Sequence edits to a minibinder against an archaeal HTH iclR-type domain-containing protein

The target was an HTH iclR-type domain-containing protein from Archaea.

Target sequence: MEETTIFREAFGDSPVIRVLDFLIEGRNLDYSLTDIAENSGIGWTTLHRIWGNLEKLKIVKHTRIIGKAKLYRLNMENDAVRKLIKVYDALLVQETEKAPKKKIIVSH

Starting binder sequence: LSKDKAERAINYVREQVAKAISTGGLVAGARLVFRLARAYGASDEEQEALHAKLQELEKADPEGAKRLLREMQRMFEEILRSLA

This is the structural model for those sequences.
Amino acid sequence: MEETTIFREAFGDSPVIRVLDFLIEGRNLDYSLTDIAENSGIGWTTLHRIWGNLEKLKIVKHTRIIGKAKLYRLNMENDAVRKLIKVYDALLVQETEKAPKKKIIVSH
Amino acid sequence: LSKDKAERAINYVREQVAKAISTGGLVAGARLVFRLARAYGASDEEQEALHAKLQELEKADPEGAKRLLREMQRMFEEILRSLA
């Protein structure tokens, strides 16, 4: 796991941003709330405090139940979510634009 | 994607891969390569190929990991040139 990301640097290292960072990275998968808390590096109680608002704003959605676990994912049908993902990816691309355009020979 | 931006991205990744090899941050370097390829618009097939290399790299010894990272770098360069 990375200690920080460009997304957290840009928007702050809050619980909501950590959860979004994880869900955007895994944008094609769904997860239990336990997995989300663990992989976002936040406490279970903290996740439950913020999760309701993410559902209310349709940023996340329930997908399926496996055993007793409810799984959730980023709601890719929400235009705001798709635009947030574009911002996330654009920040990554922006970091590469600091490099020179000519080839640099790097010794091994 | 302009040729100028593609060249900058290729050079950035070369610098980051060289740094990863020299510092031993091989998994972090490989994740960066994958994330950038996805951000630039690699196809689903290209993303799957890179992700498979990343998974293999996570299990490899240091020399195998370096080889796999250099392979991922070459795959990234091919992807960006095809998009430019």
């Amino acid at each position: 796991m990375e200690e920080t990301t460009i997304f957290r640097e840009a928007f702050g290292d809050s619980p909501v941003i950590r959860v979004l960072d994880f869900l955007i990275e895994g944008r094609n998968l769904d997860y239990s709330l336990t997995d989300i808390a663990e992989n976002s590096g936040i406490g279970w109680t903290t996740l439950h405090r913020i999760w309701g608002n993410l559902e209310k704003l349709k940023i996340v959605k329930h997908t399926r139940i496996i055993g007793k676990a409810k799984l959730y994912r980023l709601n890719m049908e929400n235009d705001a979510v798709r635009k947030l993902i574009k911002v996330y990816d654009a920040l990554l691309v922006q970091e590469t634009e600091k490099a020179p355009k000519k080839k640099i020979i790097v010794s091994h | 994607l302009s040729k100028d931006k593609a060249e900058r991205a290729i050079n950035y990744v070369r610098e980051q891969v060289a740094k990863a090899i020299s510092t031993g941050g091989l998994v972090a370097g490989a994740r960066l390569v994958f994330r950038l390829a996805r951000a630039y618009g690699a196809s689903d097939e290209e993303q799957e190929a890179l992700h498979a290399k990343l998974q293999e790299l996570e299990k490899a010894d240091p020399e195998g990991a370096k080889r796999l990272l250099r392979e991922m770098q070459r795959m990234f360069e091919e992807i960006l040139r095809s998009l430019a």

All structures and outcomes described here were computed predictions, and none was tested experimentally.

The first design carried Arg8Lys in helix 1 of the binder, and its predicted binding strength seemed level with that of the starting design. Arg8 had rested against target Glu97 and Lys101 and hydrogen-bonded to the Ala99 backbone, whereas lysine only grazed target Thr96. The arginine contacts therefore appeared dispensable.

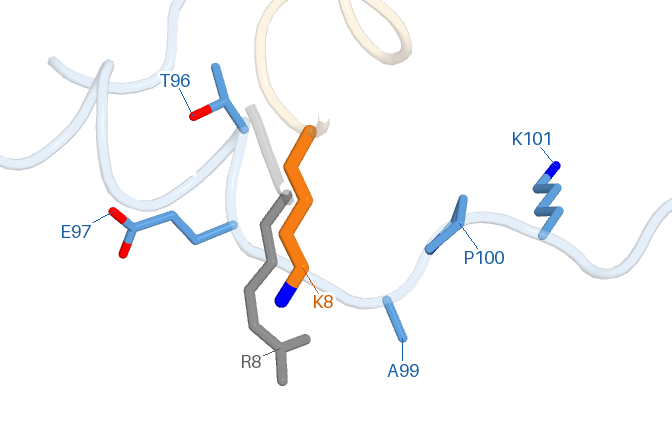
Arg8Lys, with the old side chain in gray, the new one in orange, and target Thr96, Glu97, Ala99 and Lys101 in blue. These views use one predicted model apiece and draw its polar contacts as dashes; only those that persist from model to model count as bonds in the text.

The design combining Arg8Val and Asn11Asp in helix 1 showed essentially unchanged predicted binding. Valine only brushed target Thr96 and Glu97, and aspartate lost the hydrogen bonds that Asn11 had made to the target backbone at Pro100 and Lys101.

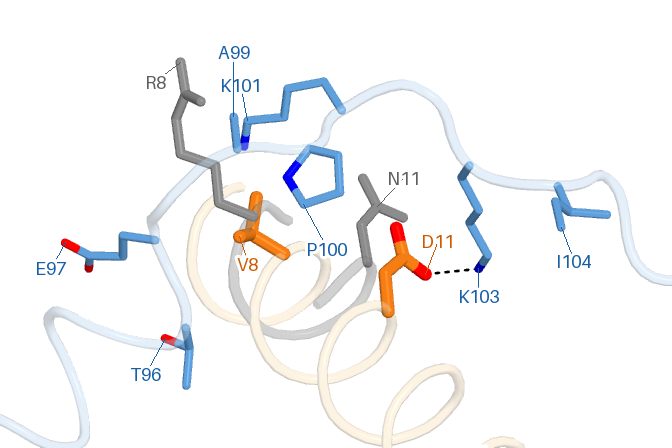
Arg8Val and Asn11Asp beside target Thr96, Glu97, Pro100 and Lys101.

With Asn11Asp alone, binding was predicted to be largely untouched. Aspartate lacks the amide hydrogens that asparagine can donate to backbone carbonyls, and it kept only marginal contact with target Lys101 and Lys103 despite their opposite charge. The starting design remained the best so far.

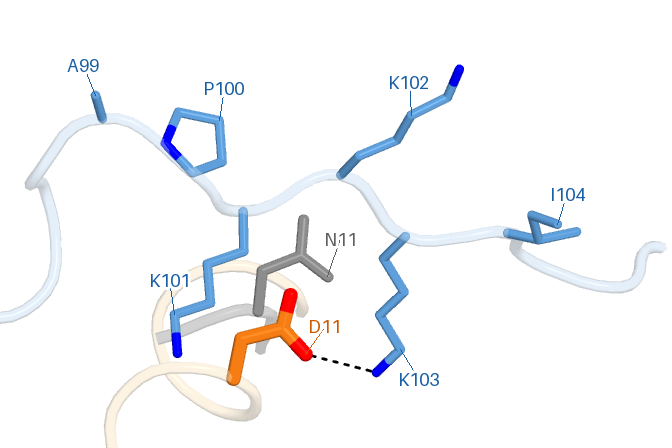
Asn11Asp beside target Pro100, Lys101 and Lys103.

For Phe34Tyr with Ala39Arg in helix 2, predicted binding strength was far lower than for the best design so far. No reliable binding pose emerged. Phe34 had only skirted target Glu25, but Ala39 had fitted against target Asp89 and Leu92. Arginine may have been too large there, although the edits were not separated.

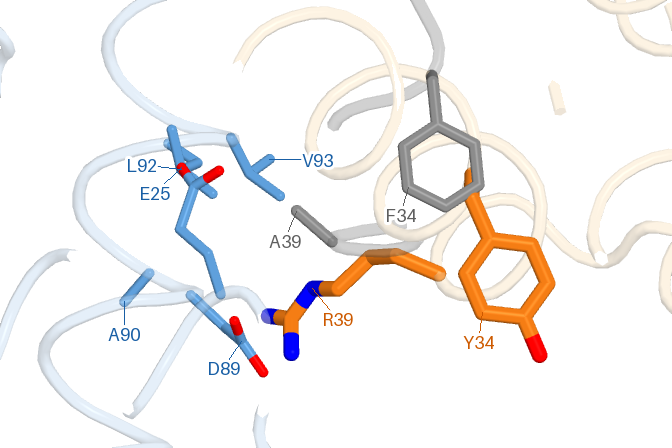
Phe34Tyr and Ala39Arg with target Glu25, Asp89 and Leu92.

The design with Glu15Met in helix 1 and Gly25Asn in the following loop showed better predicted binding. Glu15 had hardly reached target Pro100, whereas methionine lay against target Ala99. Neither residue at binder position 25 made a stable target contact. Added nonpolar packing was a plausible explanation, but neither edit could be credited alone. Both were carried forward.

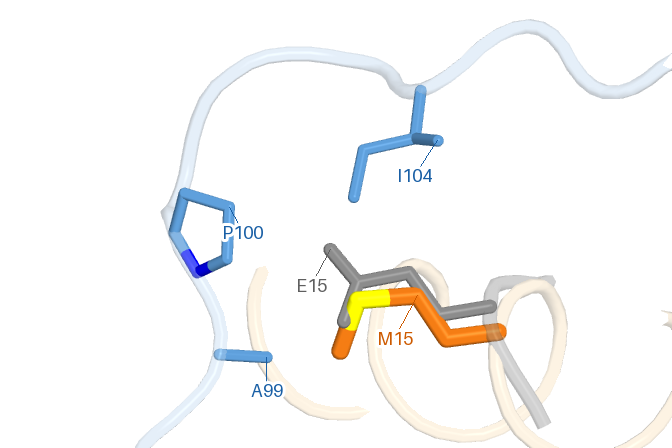
Glu15Met beside target Ala99, Pro100 and Ile104.

With Arg14Pro and Ala18Ile in helix 1, binding was predicted to be compromised. Binder position 14 had no consistent target contact before or after, Ile18 grazed target Val106, and binder Asn11 gained a hydrogen bond to the target Lys101 backbone. These contacts did not explain the loss, though proline may have disturbed the helix.

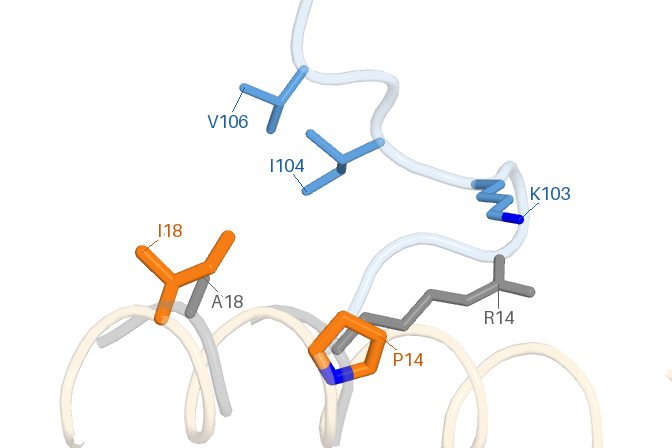
Arg14Pro and Ala18Ile near target Lys103, Ile104 and Val106.

For Ala39Tyr in helix 2 with Arg70His in helix 4, computed binding strength fell far below that of the best design so far. The binder could not be placed with confidence. Since Arg70 had made no stable target contact, the likelier cause was a bulky ring replacing the methyl group that had fitted against target Asp89 and Leu92.

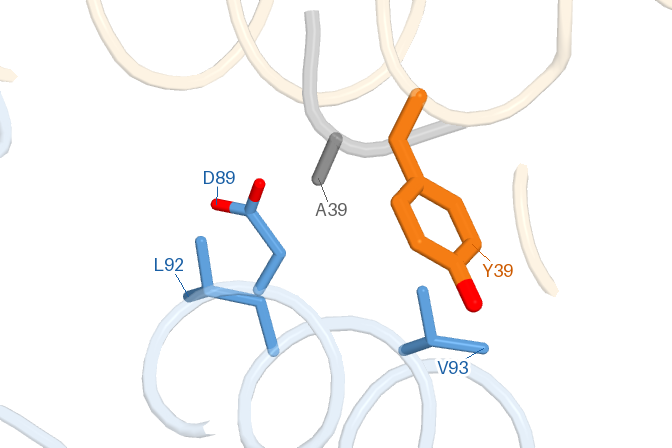
Ala39Tyr beside target Asp89, Leu92 and Val93.

The Arg38Gln design, edited in helix 2, showed far better predicted binding and became the best design so far. Arg38 had hydrogen-bonded to the target Glu25 backbone but held its positive charge close to target Arg27. Neutral glutamine kept both the hydrogen bond and the packing against Arg27, suggesting that the gain came from relieving repulsion. Binder Phe34 also settled against target Glu25, while binder Gln47 and Asn11 gained hydrogen bonds to target Asn28 and the Lys101 backbone, respectively.

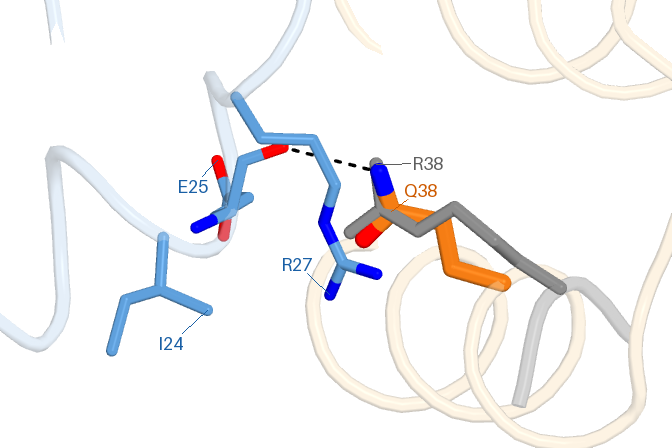
Arg38Gln beside target Ile24, Glu25 and Arg27.

With Tyr40Phe in helix 2 and Glu58Lys in helix 3, binding was predicted to improve, and both edits were kept. Tyr40 had leaned on target Val93 and hydrogen-bonded to Thr96. Phenylalanine, lacking the hydroxyl, packed against both, and their methyl groups may have suited a wholly nonpolar ring. Binder Lys58 gained a faint contact with target Asn39, and binder Arg8 lost its packing against target Glu97. The share of each edit remained unknown.

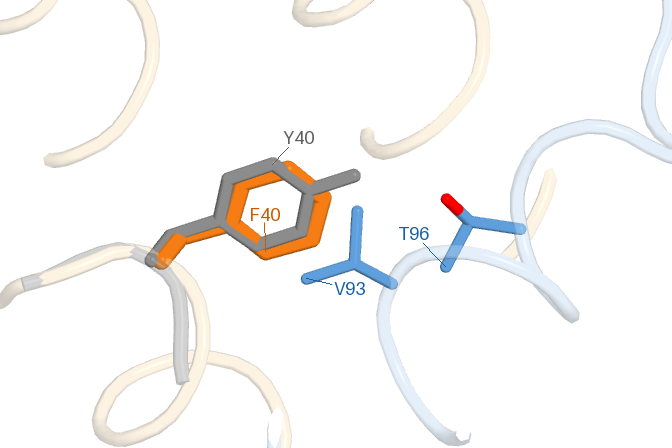
Tyr40Phe beside target Val93 and Thr96.

For Phe40Met with the helix 3 edit Leu54Tyr, modelled binding strength was lower than for the best design so far. Methionine only brushed target Val93 and lost Thr96, while binder position 54 stayed at the fringe of target Glu25. Loss of the ring probably outweighed a new hydrogen bond between binder Gln38 and target Arg27.

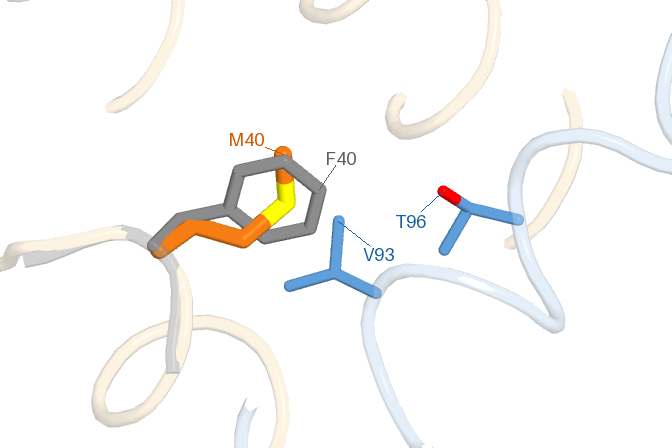
Phe40Met beside target Val93 and Thr96.

The design carrying Met15Gln and Arg70Glu showed about the same predicted binding. Met15, which by then rested on target Ile104, gave way to a glutamine that skimmed target Ala99 and Pro100. Binder position 70 still had no regular target partner. Methionine thus did not appear essential, which cautioned against assigning it the earlier gain.

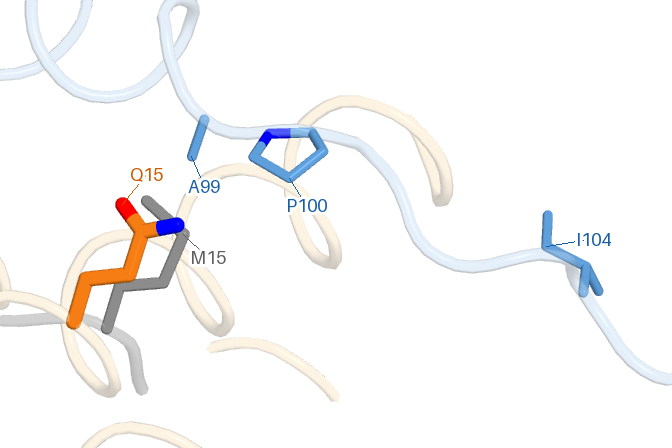
Met15Gln beside target Ala99, Pro100 and Ile104.

With Asp4Glu in helix 1 and His51Arg in helix 3, binding was expected to be largely unaffected. Glutamate stayed against target Lys101 without the salt bridge that Asp4 had formed, and arginine lay against target Leu29 as histidine had. Both positions seemed to tolerate a longer side chain.

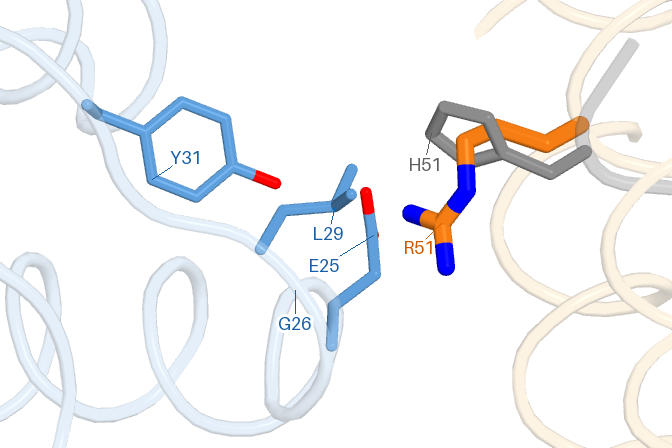
His51Arg near target Glu25, Leu29 and Tyr31.

Predicted binding strength for Arg31Pro in helix 2 was far lower than for the best design so far. Arg31 had packed against target Glu25 and formed a salt bridge with it, whereas the proline design had no dependable pose. Proline removed the charge and may also have distorted the helix.

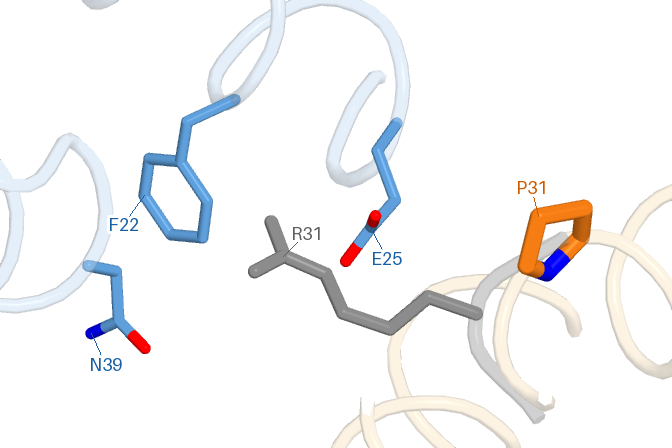
Arg31Pro laid onto the earlier design's pose, with target Phe22, Glu25 and Asn39.

The Arg31Met design showed much poorer predicted binding. Methionine scarcely reached target Glu25, and new packing between binder Tyr12 and target Ala99 did not compensate. Because methionine suits helices well, the lost interaction with Glu25 was the simplest explanation for both results at binder position 31.

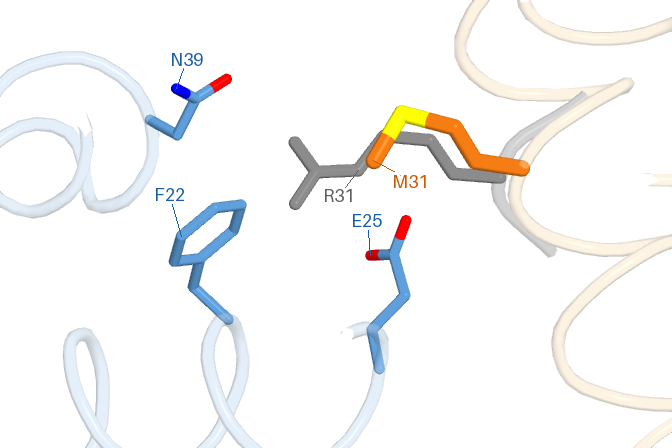
Arg31Met beside target Phe22, Glu25 and Asn39.

With Asn25Lys in the loop and Ala65Lys in helix 4, binding was predicted to stay about the same. Asn25 had by then acquired packing and a hydrogen bond with target Glu3. Lysine kept only the packing, forming no salt bridge, and binder position 65 made no lasting target contact either way.

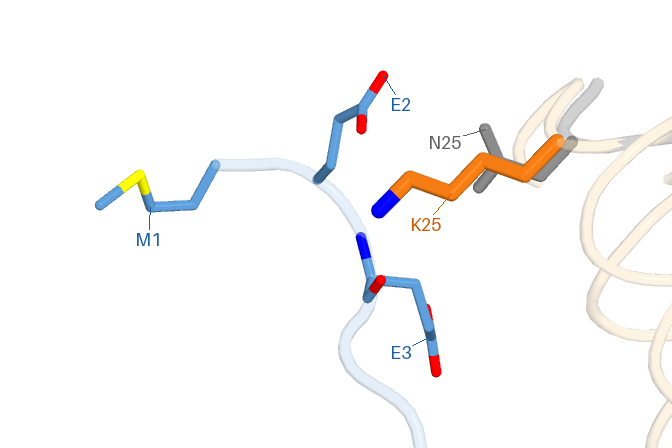
Asn25Lys near target Met1, Glu2 and Glu3.

For Ala9Asn in helix 1 with Gln38His, computed binding strength was far lower than for the best design so far. No trustworthy pose was found. Asparagine may have crowded target Thr96, where Ala9 had sat, or the rigid histidine ring may have failed to reproduce glutamine's contacts with target Glu25 and Arg27.

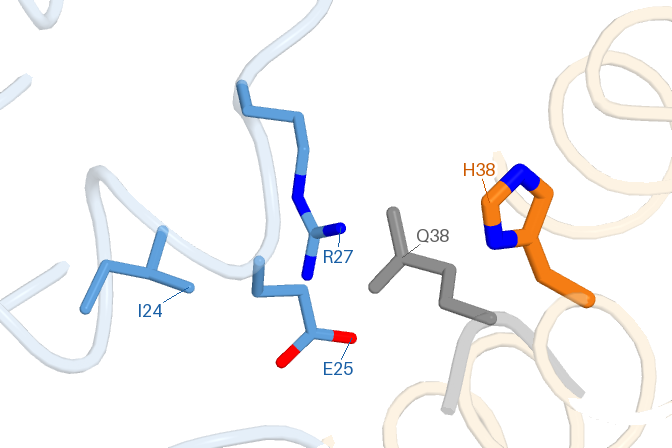
Gln38His beside target Ile24, Glu25 and Arg27.

The Asn25His design showed essentially unchanged predicted binding. Histidine gave up both the hydrogen bond and the packing with target Glu3, suggesting that this loop contact contributed little.

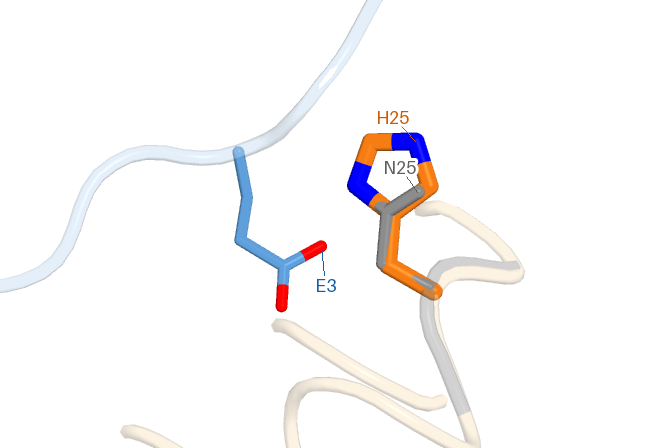
Asn25His near target Glu3.

With Phe40Asn and Leu54His, binding was predicted to be severely compromised. The small, polar asparagine only grazed target Val93 and lost Thr96, while binder position 54 remained marginal to target Glu25. Elsewhere, binder Arg8 regained target Glu97, binder Gln38 hydrogen-bonded to target Arg27, and binder Arg31 came near the like-charged Arg8 of the target. Lost aromatic packing was again a likely cause, although both designs that replaced Phe40 also replaced Leu54.

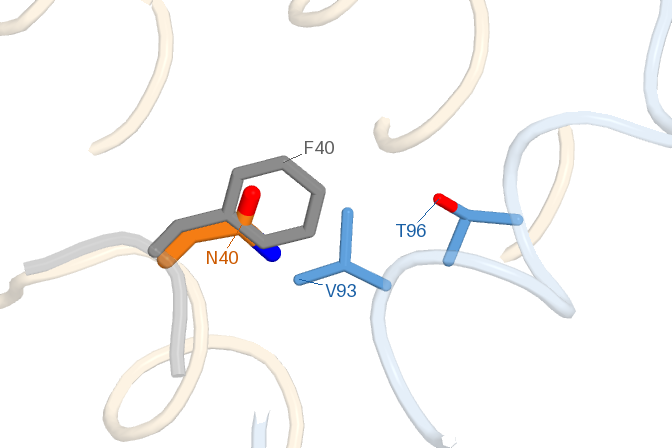
Phe40Asn beside target Val93 and Thr96.

For Arg31Val with Arg35Phe in helix 2, predicted binding strength was far below that of the best design so far. The complex could not be modelled reliably. Both arginines had formed salt bridges with target Glu25, and Arg35 had also paired with target Asp21 and hydrogen-bonded to Tyr88. Nonpolar replacements presumably left this acidic patch without partners.

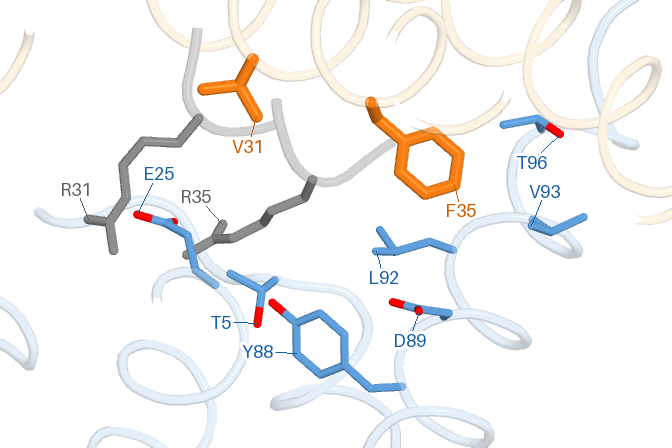
Arg31Val and Arg35Phe laid onto the earlier design's pose, with target Glu25, Tyr88 and Leu92.

The best design overall carried Glu15Met, Gly25Asn, Arg38Gln, Tyr40Phe and Glu58Lys. It was predicted to bind far better than the starting design, through a confidently modelled interface.

Final binder sequence: LSKDKAERAINYVRMQVAKAISTGNLVAGARLVFRLAQAFGASDEEQEALHAKLQELKKADPEGAKRLLREMQRMFEEILRSLA

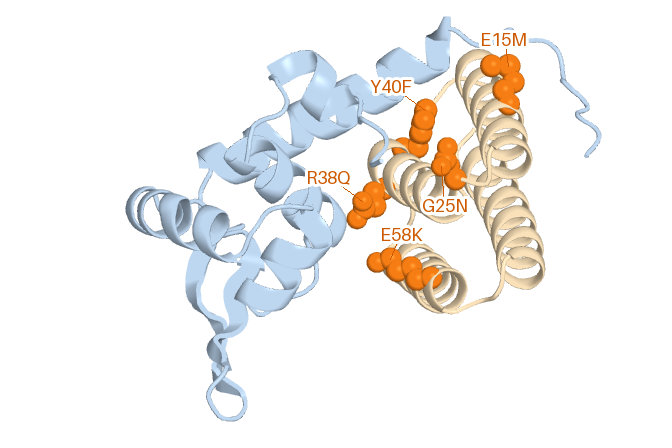
The final complex, with the target in pale blue, the binder in pale orange, and side chains differing from the start as orange spheres.

Taken together, the predictions favored an interface built around binder helix 2. Its charged part called for arginines at positions 31 and 35, facing the acidic patch of target Glu25 and Asp21, with the evidence clearest for position 31. Beside target Arg27, position 38 fared best with glutamine, a neutral hydrogen-bond donor. Against the target helix from Asp89 to Thr96, the favored binder residues were a small alanine at 39 and a nonpolar aromatic ring at 40, alongside Ala9 and the unedited Tyr12 and Leu36. Binder positions 4, 8, 11, 15, 25 and 51 contacted the target but tolerated substitution. The predictions argued against positive charge at 38, bulk at 39, loss of the ring at 40, uncharged replacements for the arginines facing target Glu25, and proline within the interface helices.